The target is a terminase from Comamonadaceae, possibly a single domain of it: MRKRPTKPKPPTGLSSEARALWVATNDEYSFETAADFALLRQLCETLDRLREIQVAIKTGGLMVAGSQGQMRVNPLLQAEEAARRTILAHVRALRLTSTLEI

The starting binder is a nanobody, numbered sequentially along its chain: QVQLQESGGGLVQAGGSLRLSCAASERTISFYSVGWFRQGPGKEREFAAAIIGLVGDTYYADSVKGRFTISRDNDKNTVYLQMNSLKPDDTAVYYCAAPRRRFSRYSPDPEKYAYWGQGTQVTVSS

The predicted pose of the binder on its target:
Amino acid sequence: MRKRPTKPKPPTGLSSEARALWVATNDEYSFETAADFALLRQLCETLDRLREIQVAIKTGGLMVAGSQGQMRVNPLLQAEEAARRTILAHVRALRLTSTLEI
Amino acid sequence: QVQLQESGGGLVQAGGSLRLSCAASERTISFYSVGWFRQGPGKEREFAAAIIGLVGDTYYADSVKGRFTISRDNDKNTVYLQMNSLKPDDTAVYYCAAPRRRFSRYSPDPEKYAYWGQGTQVTVSS
């Protein structure tokens, strides 16, 4: 017999967007395990991190000054891509999508 | 249920620019993949651009790549299509659309979309 855990509340400290993600996913999907809710928490927190990274890139630009004044590619661009991959991996692990087409 | 409303269409000379807006009734449009489609005179509805929910990845039809930019403002619950270097062949009714389920990936197939706006006319004169 499958035992369903009590639905945990959204983690504190999430942005309004990430909190809405938590609510919307729990409204549309039936999560069954503590591992599912741990993945959902990580998804929500990573979304907030992605938004923070995106704001920082918008403010600082695609090229930034290094310690010696040389211009370099903003290292947050790599962090942004990593956050995108993590979000997509969690979306897939939680089966939140139907594939439409790539 | 999502209600979509396009705006920003109009008449523009070739080489000009327009920005279309797709406002959504649901505050979480960022959870939907939103596509822009267009239908020219005597043509079938064709894919132009899409923005994936959550992560914001973008996809473009080859005919518009490099000239059109899709973007999203989550605070305004609005998706934009910036159209630059417009050509007479871009003349069409432009529609924004969303699939039935949130968290979906994009599709170039208009039959995969459940919610449609009424459309906004873009006319590019030579």
């Amino acid at each position: 017999m499958r035992k369903r855990p009590t639905k945990p509340k959204p983690p504190t400290g999430l942005s309004s967007e990430a909190r809405a993600l938590w609510v919307a996913t729990n409204d549309e999907y039936s999560f069954e395990t503590a591992a599912d809710f741990a993945l959902l928490r990580q998804l929500c927190e990573t979304l907030d991190r992605l938004r923070e990274i995106q704001v920082a890139i918008k403010t600082g630009g695609l090229m930034v000054a290094g310690s010696q004044g040389q211009m370099r590619v903003n290292p947050l661009l790599q962090a942004e891509e990593a956050a995108r991959r993590t979000i997509l991996a969690h979306v897939r692990a939680l089966r939140l999508t139907s594939t439409l087409e790539i | 249920q999502v209600q979509l409303q396009e705006s920003g269409g109009g008449l523009v000379q070739a080489g000009g620019s327009l920005r279309l807006s797709c406002a959504a009734s649901e505050r979480t449009i960022s959870f939907y993949s939103v596509g822009w489609f267009r239908q020219g005179p005597g043509k079938e509805r064709e894919f132009a651009a899409a923005i994936i929910g959550l992560v914001g990845d973008t996809y473009y039809a080859d005919s518009v790549k490099g000239r059109f930019t899709i973007s999203r403002d989550n605070d305004k619950n609005t998706v934009y299509l910036q159209m630059n270097s417009l050509k007479p062949d871009d003349t069409a009714v432009y529609y924004c659309a969303a699939p039935r389920r949130r968290f979906s990936r994009y599709s170039p197939d208009p039959e995969k979309y459940a919610y449609w706006g009424q459309g906004t006319q873009v006319t590019v004169s030579s």

All structures here are computed, so every effect on binding is a prediction rather than a measurement.

How does Phe31Tyr affect the thermodynamic favorability of binding? It is predicted to go down. In the starting design, which serves as the reference, Phe31 of CDR1 rests against the target's helical residues Ala20, Leu21 and Ala24. Tyrosine adds a hydroxyl to the ring, and the binder can no longer be placed reliably. This largely nonpolar patch may not accommodate a longer, more polar side chain.

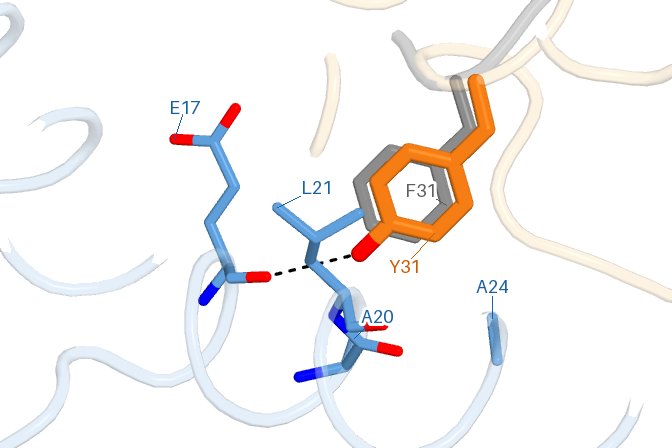
Phe31Tyr, with the old side chain in gray, the new one in orange, and target residues Glu17, Ala20, Leu21 and Ala24 in blue. These views use one predicted model apiece and draw its polar contacts as dashes; the description keeps to bonds found in a majority of the models.

Is Arg101Lys bad news for binding? No, the prediction is neutral, and the reference stays. Arg101 in CDR3 only grazes the target's Tyr29 and Ser98. Lysine keeps the positive charge and settles against Ser98, while the binder's Pro99 and Ser104 lose contact with target Leu100. The gain and the losses may roughly cancel.

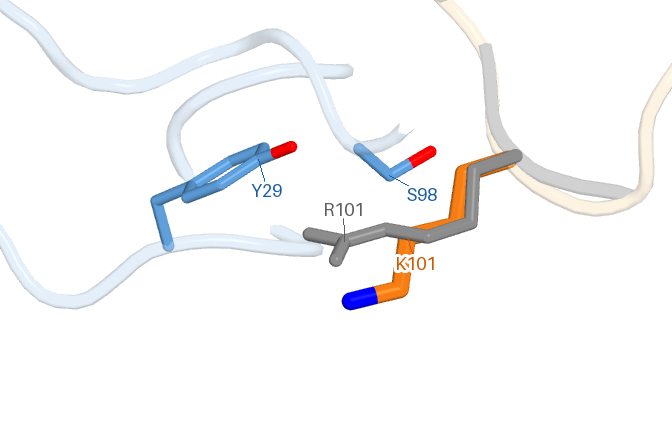
Arg101Lys with target residues Tyr29 and Ser98.

Is Leu54His a help, a hindrance, or neither? A predicted hindrance. Leu54 in CDR2 lies against the target's Leu21 and Ile87, and its backbone forms a hydrogen bond to target Arg51. With histidine, no dependable binding arrangement emerges. A flat, polar ring is probably a poor substitute for leucine between these aliphatic side chains.

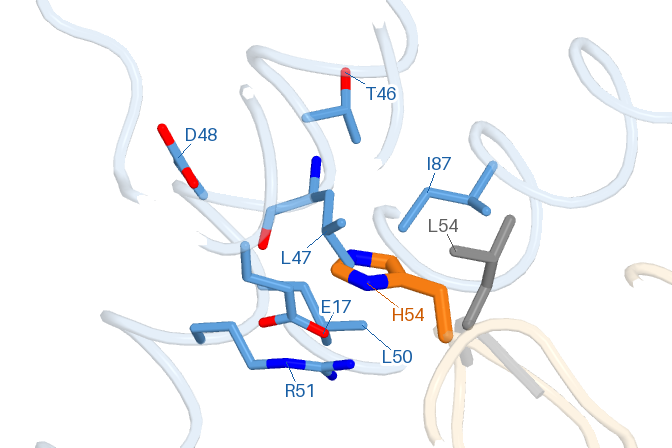
Leu54His laid onto the reference pose, with target residues including Leu47, Leu50, Arg51 and Ile87.

What does Leu54Ala do to the favorability of binding? It lowers it in the prediction, and the binder's placement is again uncertain. Alanine is nonpolar and could in principle make the same backbone hydrogen bond, but its methyl group has little reach toward the target's Leu21 and Ile87. Together with the histidine result, this suggests that the position needs both hydrophobic character and enough bulk.

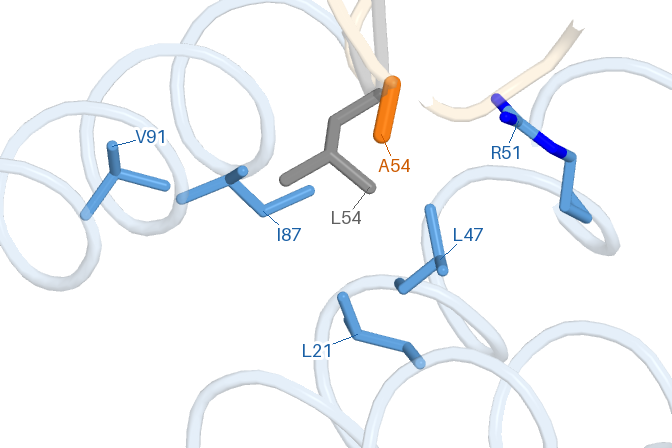
Leu54Ala laid onto the reference pose, with target residues including Leu21, Arg51 and Ile87.

Does Phe103Tyr spell trouble for binding? No, predicted binding is about the same, and the mutation is not kept. Phe103 in CDR3 nestles among the target's Leu21, Thr25, Tyr29 and Leu96. Tyrosine retains Leu21 and Leu96 and forms a hydrogen bond to Thr25, but gives up Tyr29, while binder Arg102 fits less closely against target Glu28. The hydroxyl may be tolerated here because it finds a partner.

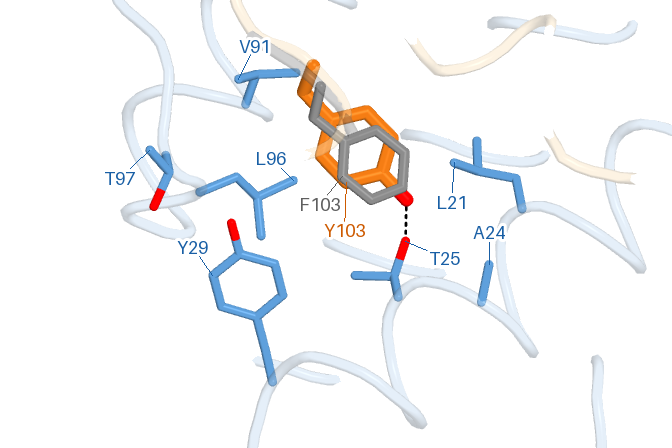
Phe103Tyr with target residues including Leu21, Thr25, Tyr29 and Leu96.

What is the verdict on Phe103Ser? It is expected to hinder binding. Serine removes the ring that spans the target's Leu21, Thr25, Tyr29 and Leu96, and the model finds no convincing way to seat the binder. Since tyrosine is tolerated, the likely problem is the lost hydrophobic surface rather than the presence of a hydroxyl.

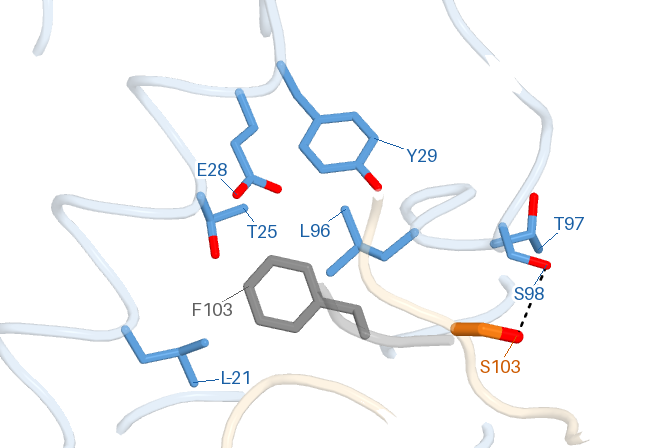
Phe103Ser with target residues including Leu21, Thr25, Tyr29 and Leu96.

How is the favorability of binding affected by Thr28Val? It is essentially unaffected in the prediction, so the reference stands. The binder's Thr28, in CDR1, only brushes target Ala20, and valine does the same. The two side chains are similar in shape, and exchanging a hydroxyl for a methyl probably matters little at the rim of the interface.

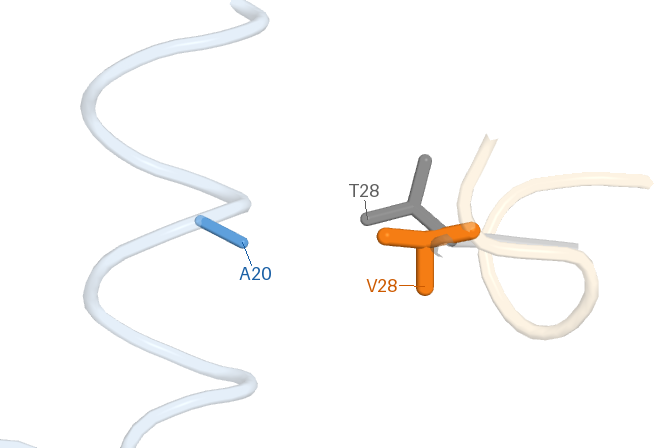
Thr28Val with target residue Ala20.

Is Phe103Gln bad news? Yes, predicted binding suffers. Glutamine is longer than serine, but it offers a flexible chain and a polar amide where phenylalanine presents a broad face to the target's Leu21, Tyr29 and Leu96. The binder's position becomes unreliable. Of the residues tried here, only the aromatic ones hold up, which points to a need for a large ring.

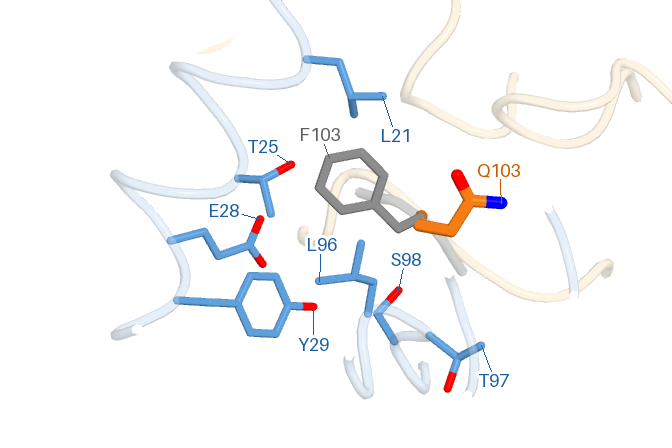
Phe103Gln with target residues including Leu21, Thr25, Tyr29 and Leu96.

Does Tyr106Thr help, hinder, or do neither? Neither, by prediction, and it is set aside. Tyr106 in CDR3 has no lasting contact with the target. Threonine touches the target's loop residue Ile102 and makes a backbone-to-backbone hydrogen bond with target Glu101, while binder Arg102 loses its close fit against target Glu28. New contacts evidently need not add up to a better design.

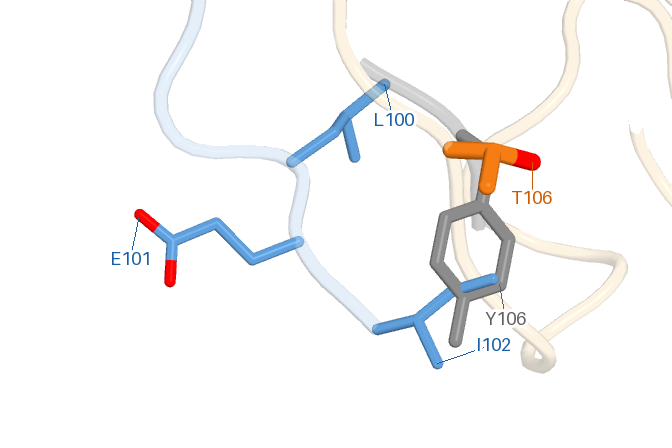
Tyr106Thr with target residues Leu100, Glu101 and Ile102.

What happens to the favorability of binding with Arg102Leu? It is predicted to go up, and this design becomes the reference. Arg102 in CDR3 lies against the target's Ala24 and Glu28 and forms a salt bridge with the latter. Leucine gives up that bridge, rests on Ala24 and Thr25, and makes hydrogen bonds through its backbone to the target's Glu28 and Tyr29.

Elsewhere, binder Leu54 gains contact with target Leu47 and binder Phe103 with target Val91, while the binder's Pro99 and Ser104 let go of target Leu100. A compact hydrophobic side chain seems to let the binder sit more snugly against the helices. That may be worth more than a salt bridge, whose charged groups must shed water to pair.

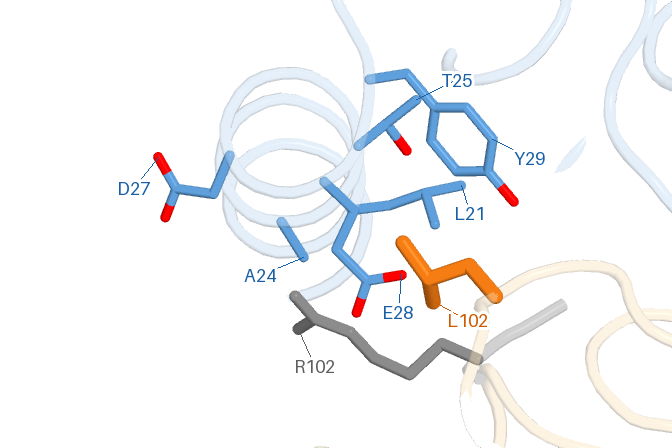
Arg102Leu with target residues including Ala24, Thr25, Glu28 and Tyr29.

Is Ser104Lys a setback for binding? No, it is predicted to be neutral, and it is not carried forward. In the new reference, Ser104 of CDR3 only skims the target's Thr97 and Ser98. Lysine forms a hydrogen bond to Ser98, but such a bond from a long, flexible side chain probably gains little over bonding to water.

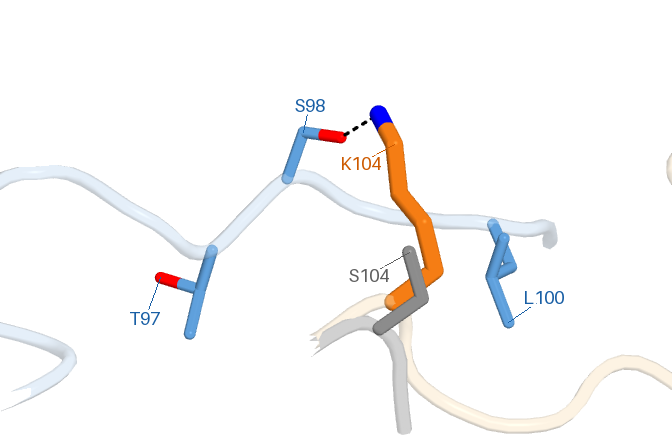
Ser104Lys with target residues Thr97, Ser98 and Leu100.

Is Val55Gly a help, a hindrance, or neither? A hindrance, according to the model. Val55 in CDR2 presses against the target's Arg84, Ile87 and Leu88, all close together in sequence. Glycine leaves no side chain to cover them, and no well-defined complex results. The lost hydrophobic contact is a likely cause, and a more flexible loop may contribute.

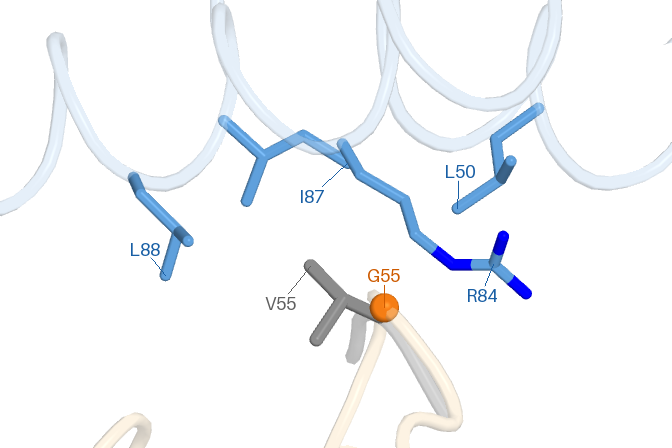
Val55Gly laid onto the reference pose, with target residues Leu50, Arg84, Ile87 and Leu88.

How does Asp57Glu affect the favorability of binding? The prediction hardly moves, and the reference keeps its aspartate. Asp57 in CDR2 forms a salt bridge with target Arg84. Glutamate carries the same charge on a longer side chain and makes no persistent contact with the target. That this costs so little suggests the bridge is not a major support.

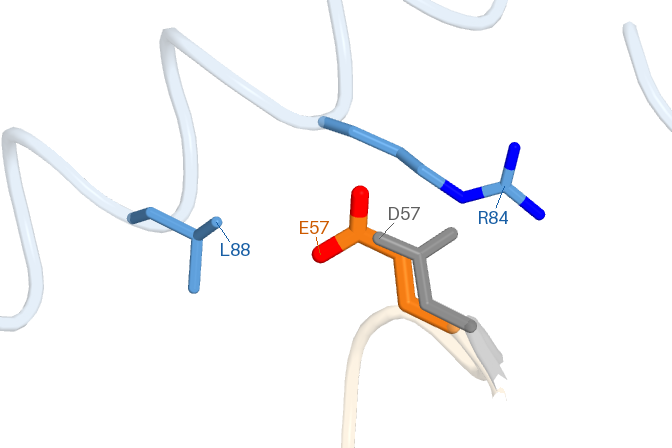
Asp57Glu with target residues Arg84 and Leu88.

Is Arg100Gly bad news for binding? No, the computed effect is neutral, and the reference is unchanged. The binder's Arg100, in CDR3, has only a glancing contact with target Glu28, and the same is true of glycine. Although arginine and glutamate carry opposite charges, this side chain appears to contribute little.

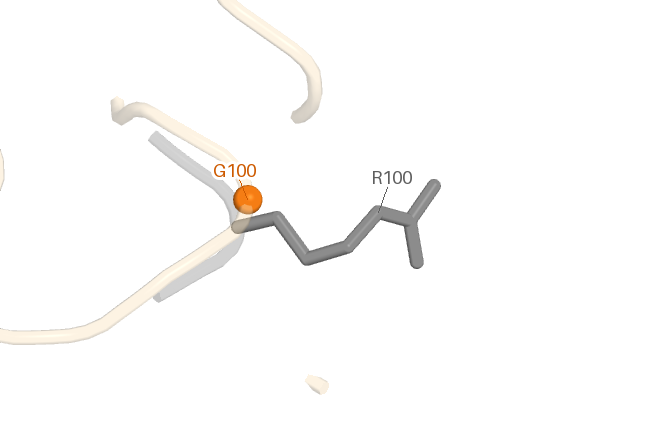
Arg100Gly, with no target residue close enough to be drawn.

What is the verdict on Phe31Tyr, now that the reference carries Leu102? It is predicted to be a severe hindrance. Binder Phe31 here contacts the target's Glu17 as well as Ala20, Leu21 and Ala24, and tyrosine once more leaves the binder without a trustworthy placement. The same direction in both backgrounds supports the idea that this site cannot accommodate the added hydroxyl.

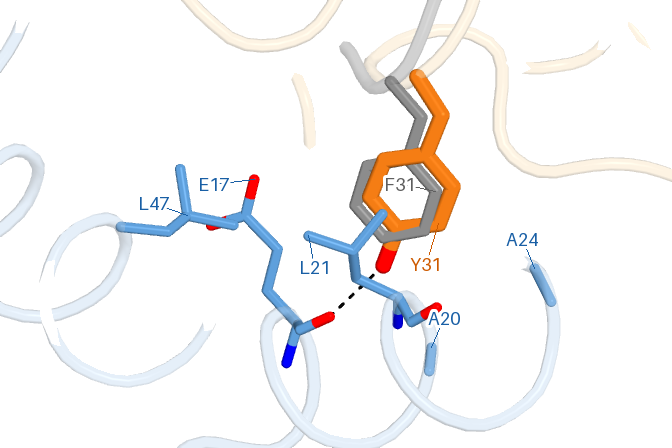
Phe31Tyr in the Leu102 background, with target residues including Glu17, Ala20, Leu21 and Ala24.

How is the favorability of binding affected by Phe31Leu? It is predicted to rise sharply, and this design becomes the reference. Leucine keeps phenylalanine's contacts with the target's Glu17, Ala20 and Leu21 and drops the one with Ala24. The contacts alone do not explain so large a gain. One reading, consistent with the tyrosine results, is that space is tight and a smaller, branched hydrophobic side chain fits more comfortably than a ring.

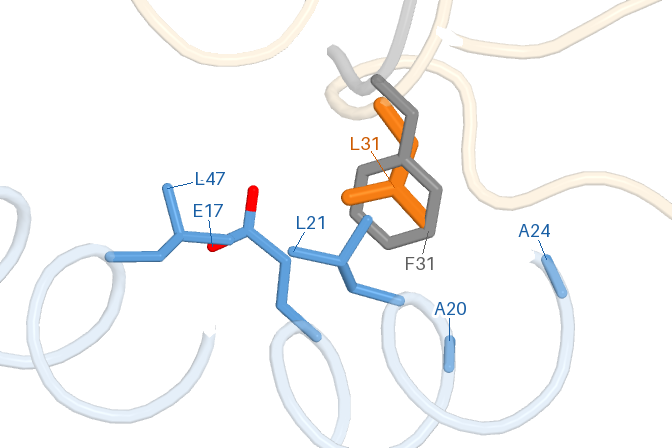
Phe31Leu with target residues including Glu17, Ala20, Leu21 and Ala24.

Does Tyr32Asp spell trouble? Yes, predicted binding suffers badly, and the mutation is dropped. Tyr32 in CDR1 forms a hydrogen bond to target Glu28. With aspartate, the model cannot settle on where the binder sits. The shorter side chain probably cannot replace that bond, and it brings a negative charge toward an acidic residue. The missing ring may also matter for the loop's shape.

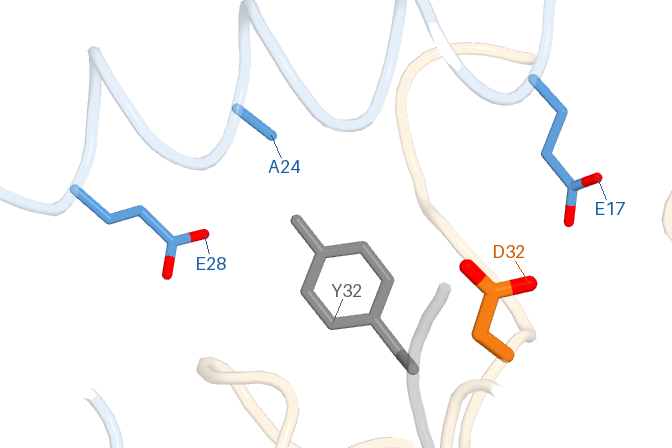
Tyr32Asp laid onto the reference pose, with target residues Glu17, Ala24 and Glu28.

Does Gly56Lys help, hinder, or do neither? It is expected to hinder binding greatly, so the reference stays. Gly56 in CDR2 just brushes target Arg84. Lysine finds no stable contact of its own, and the neighboring binder residue Val55 loses its hold on target Ile87. A positive charge near Arg84 may be unwelcome, or the loop may need a backbone shape that glycine adopts most easily.

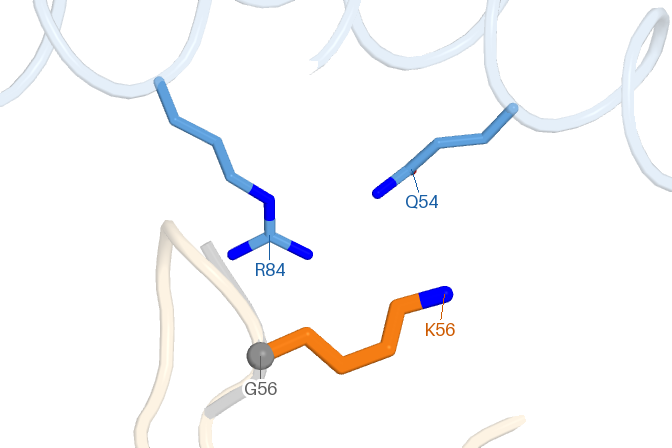
Gly56Lys with target residues Gln54 and Arg84.

The best design overall is Phe31Leu+Arg102Leu, predicted to bind far better than the starting nanobody, with moderate confidence in its modeled interface: QVQLQESGGGLVQAGGSLRLSCAASERTISLYSVGWFRQGPGKEREFAAAIIGLVGDTYYADSVKGRFTISRDNDKNTVYLQMNSLKPDDTAVYYCAAPRRLFSRYSPDPEKYAYWGQGTQVTVSS

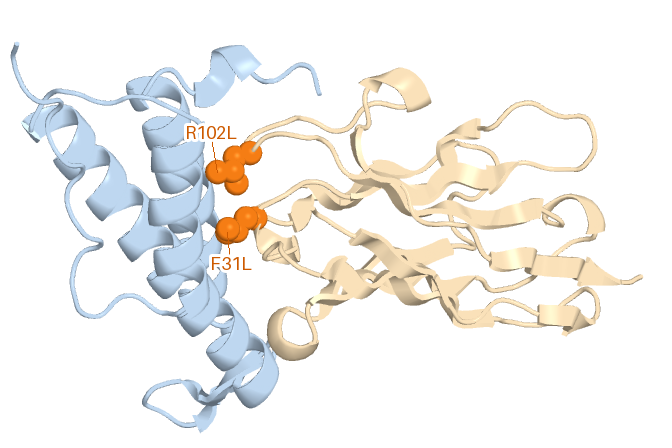
The final complex, with the target in pale blue, the binder in pale orange, and the side chains of Phe31Leu and Arg102Leu as orange spheres.

The predictions favor a binder that covers the hydrophobic surface around target Leu21 with side chains of the right size. The binder's Leu31, Leu54, Leu102 and Phe103 all converge on that residue. Leucine is preferred to an aromatic ring at position 31, beside target Ala20, and to arginine at 102, over target Ala24 and Thr25. Position 103 favors a large aromatic ring, which reaches the target's Tyr29, Leu43, Val91 and Leu96. In CDR2, leucine at 54 and valine at 55 supply nonpolar bulk against target Ile87, while their backbones form hydrogen bonds to target Arg51 and Arg84, respectively.

Around this core, the predictions favor keeping binder Tyr32 as a hydrogen-bond partner for target Glu28 and keeping glycine at 56. Binder positions 28, 57, 100, 101, 104 and 106 tolerate the substitutions tried, and extra polar contacts there bring no clear predicted gain. The changes to avoid are tyrosine at 31, small or polar nonaromatic residues at 103, histidine or alanine at 54, glycine at 55, and new charges near like charges on the target, as with aspartate at 32 or lysine at 56.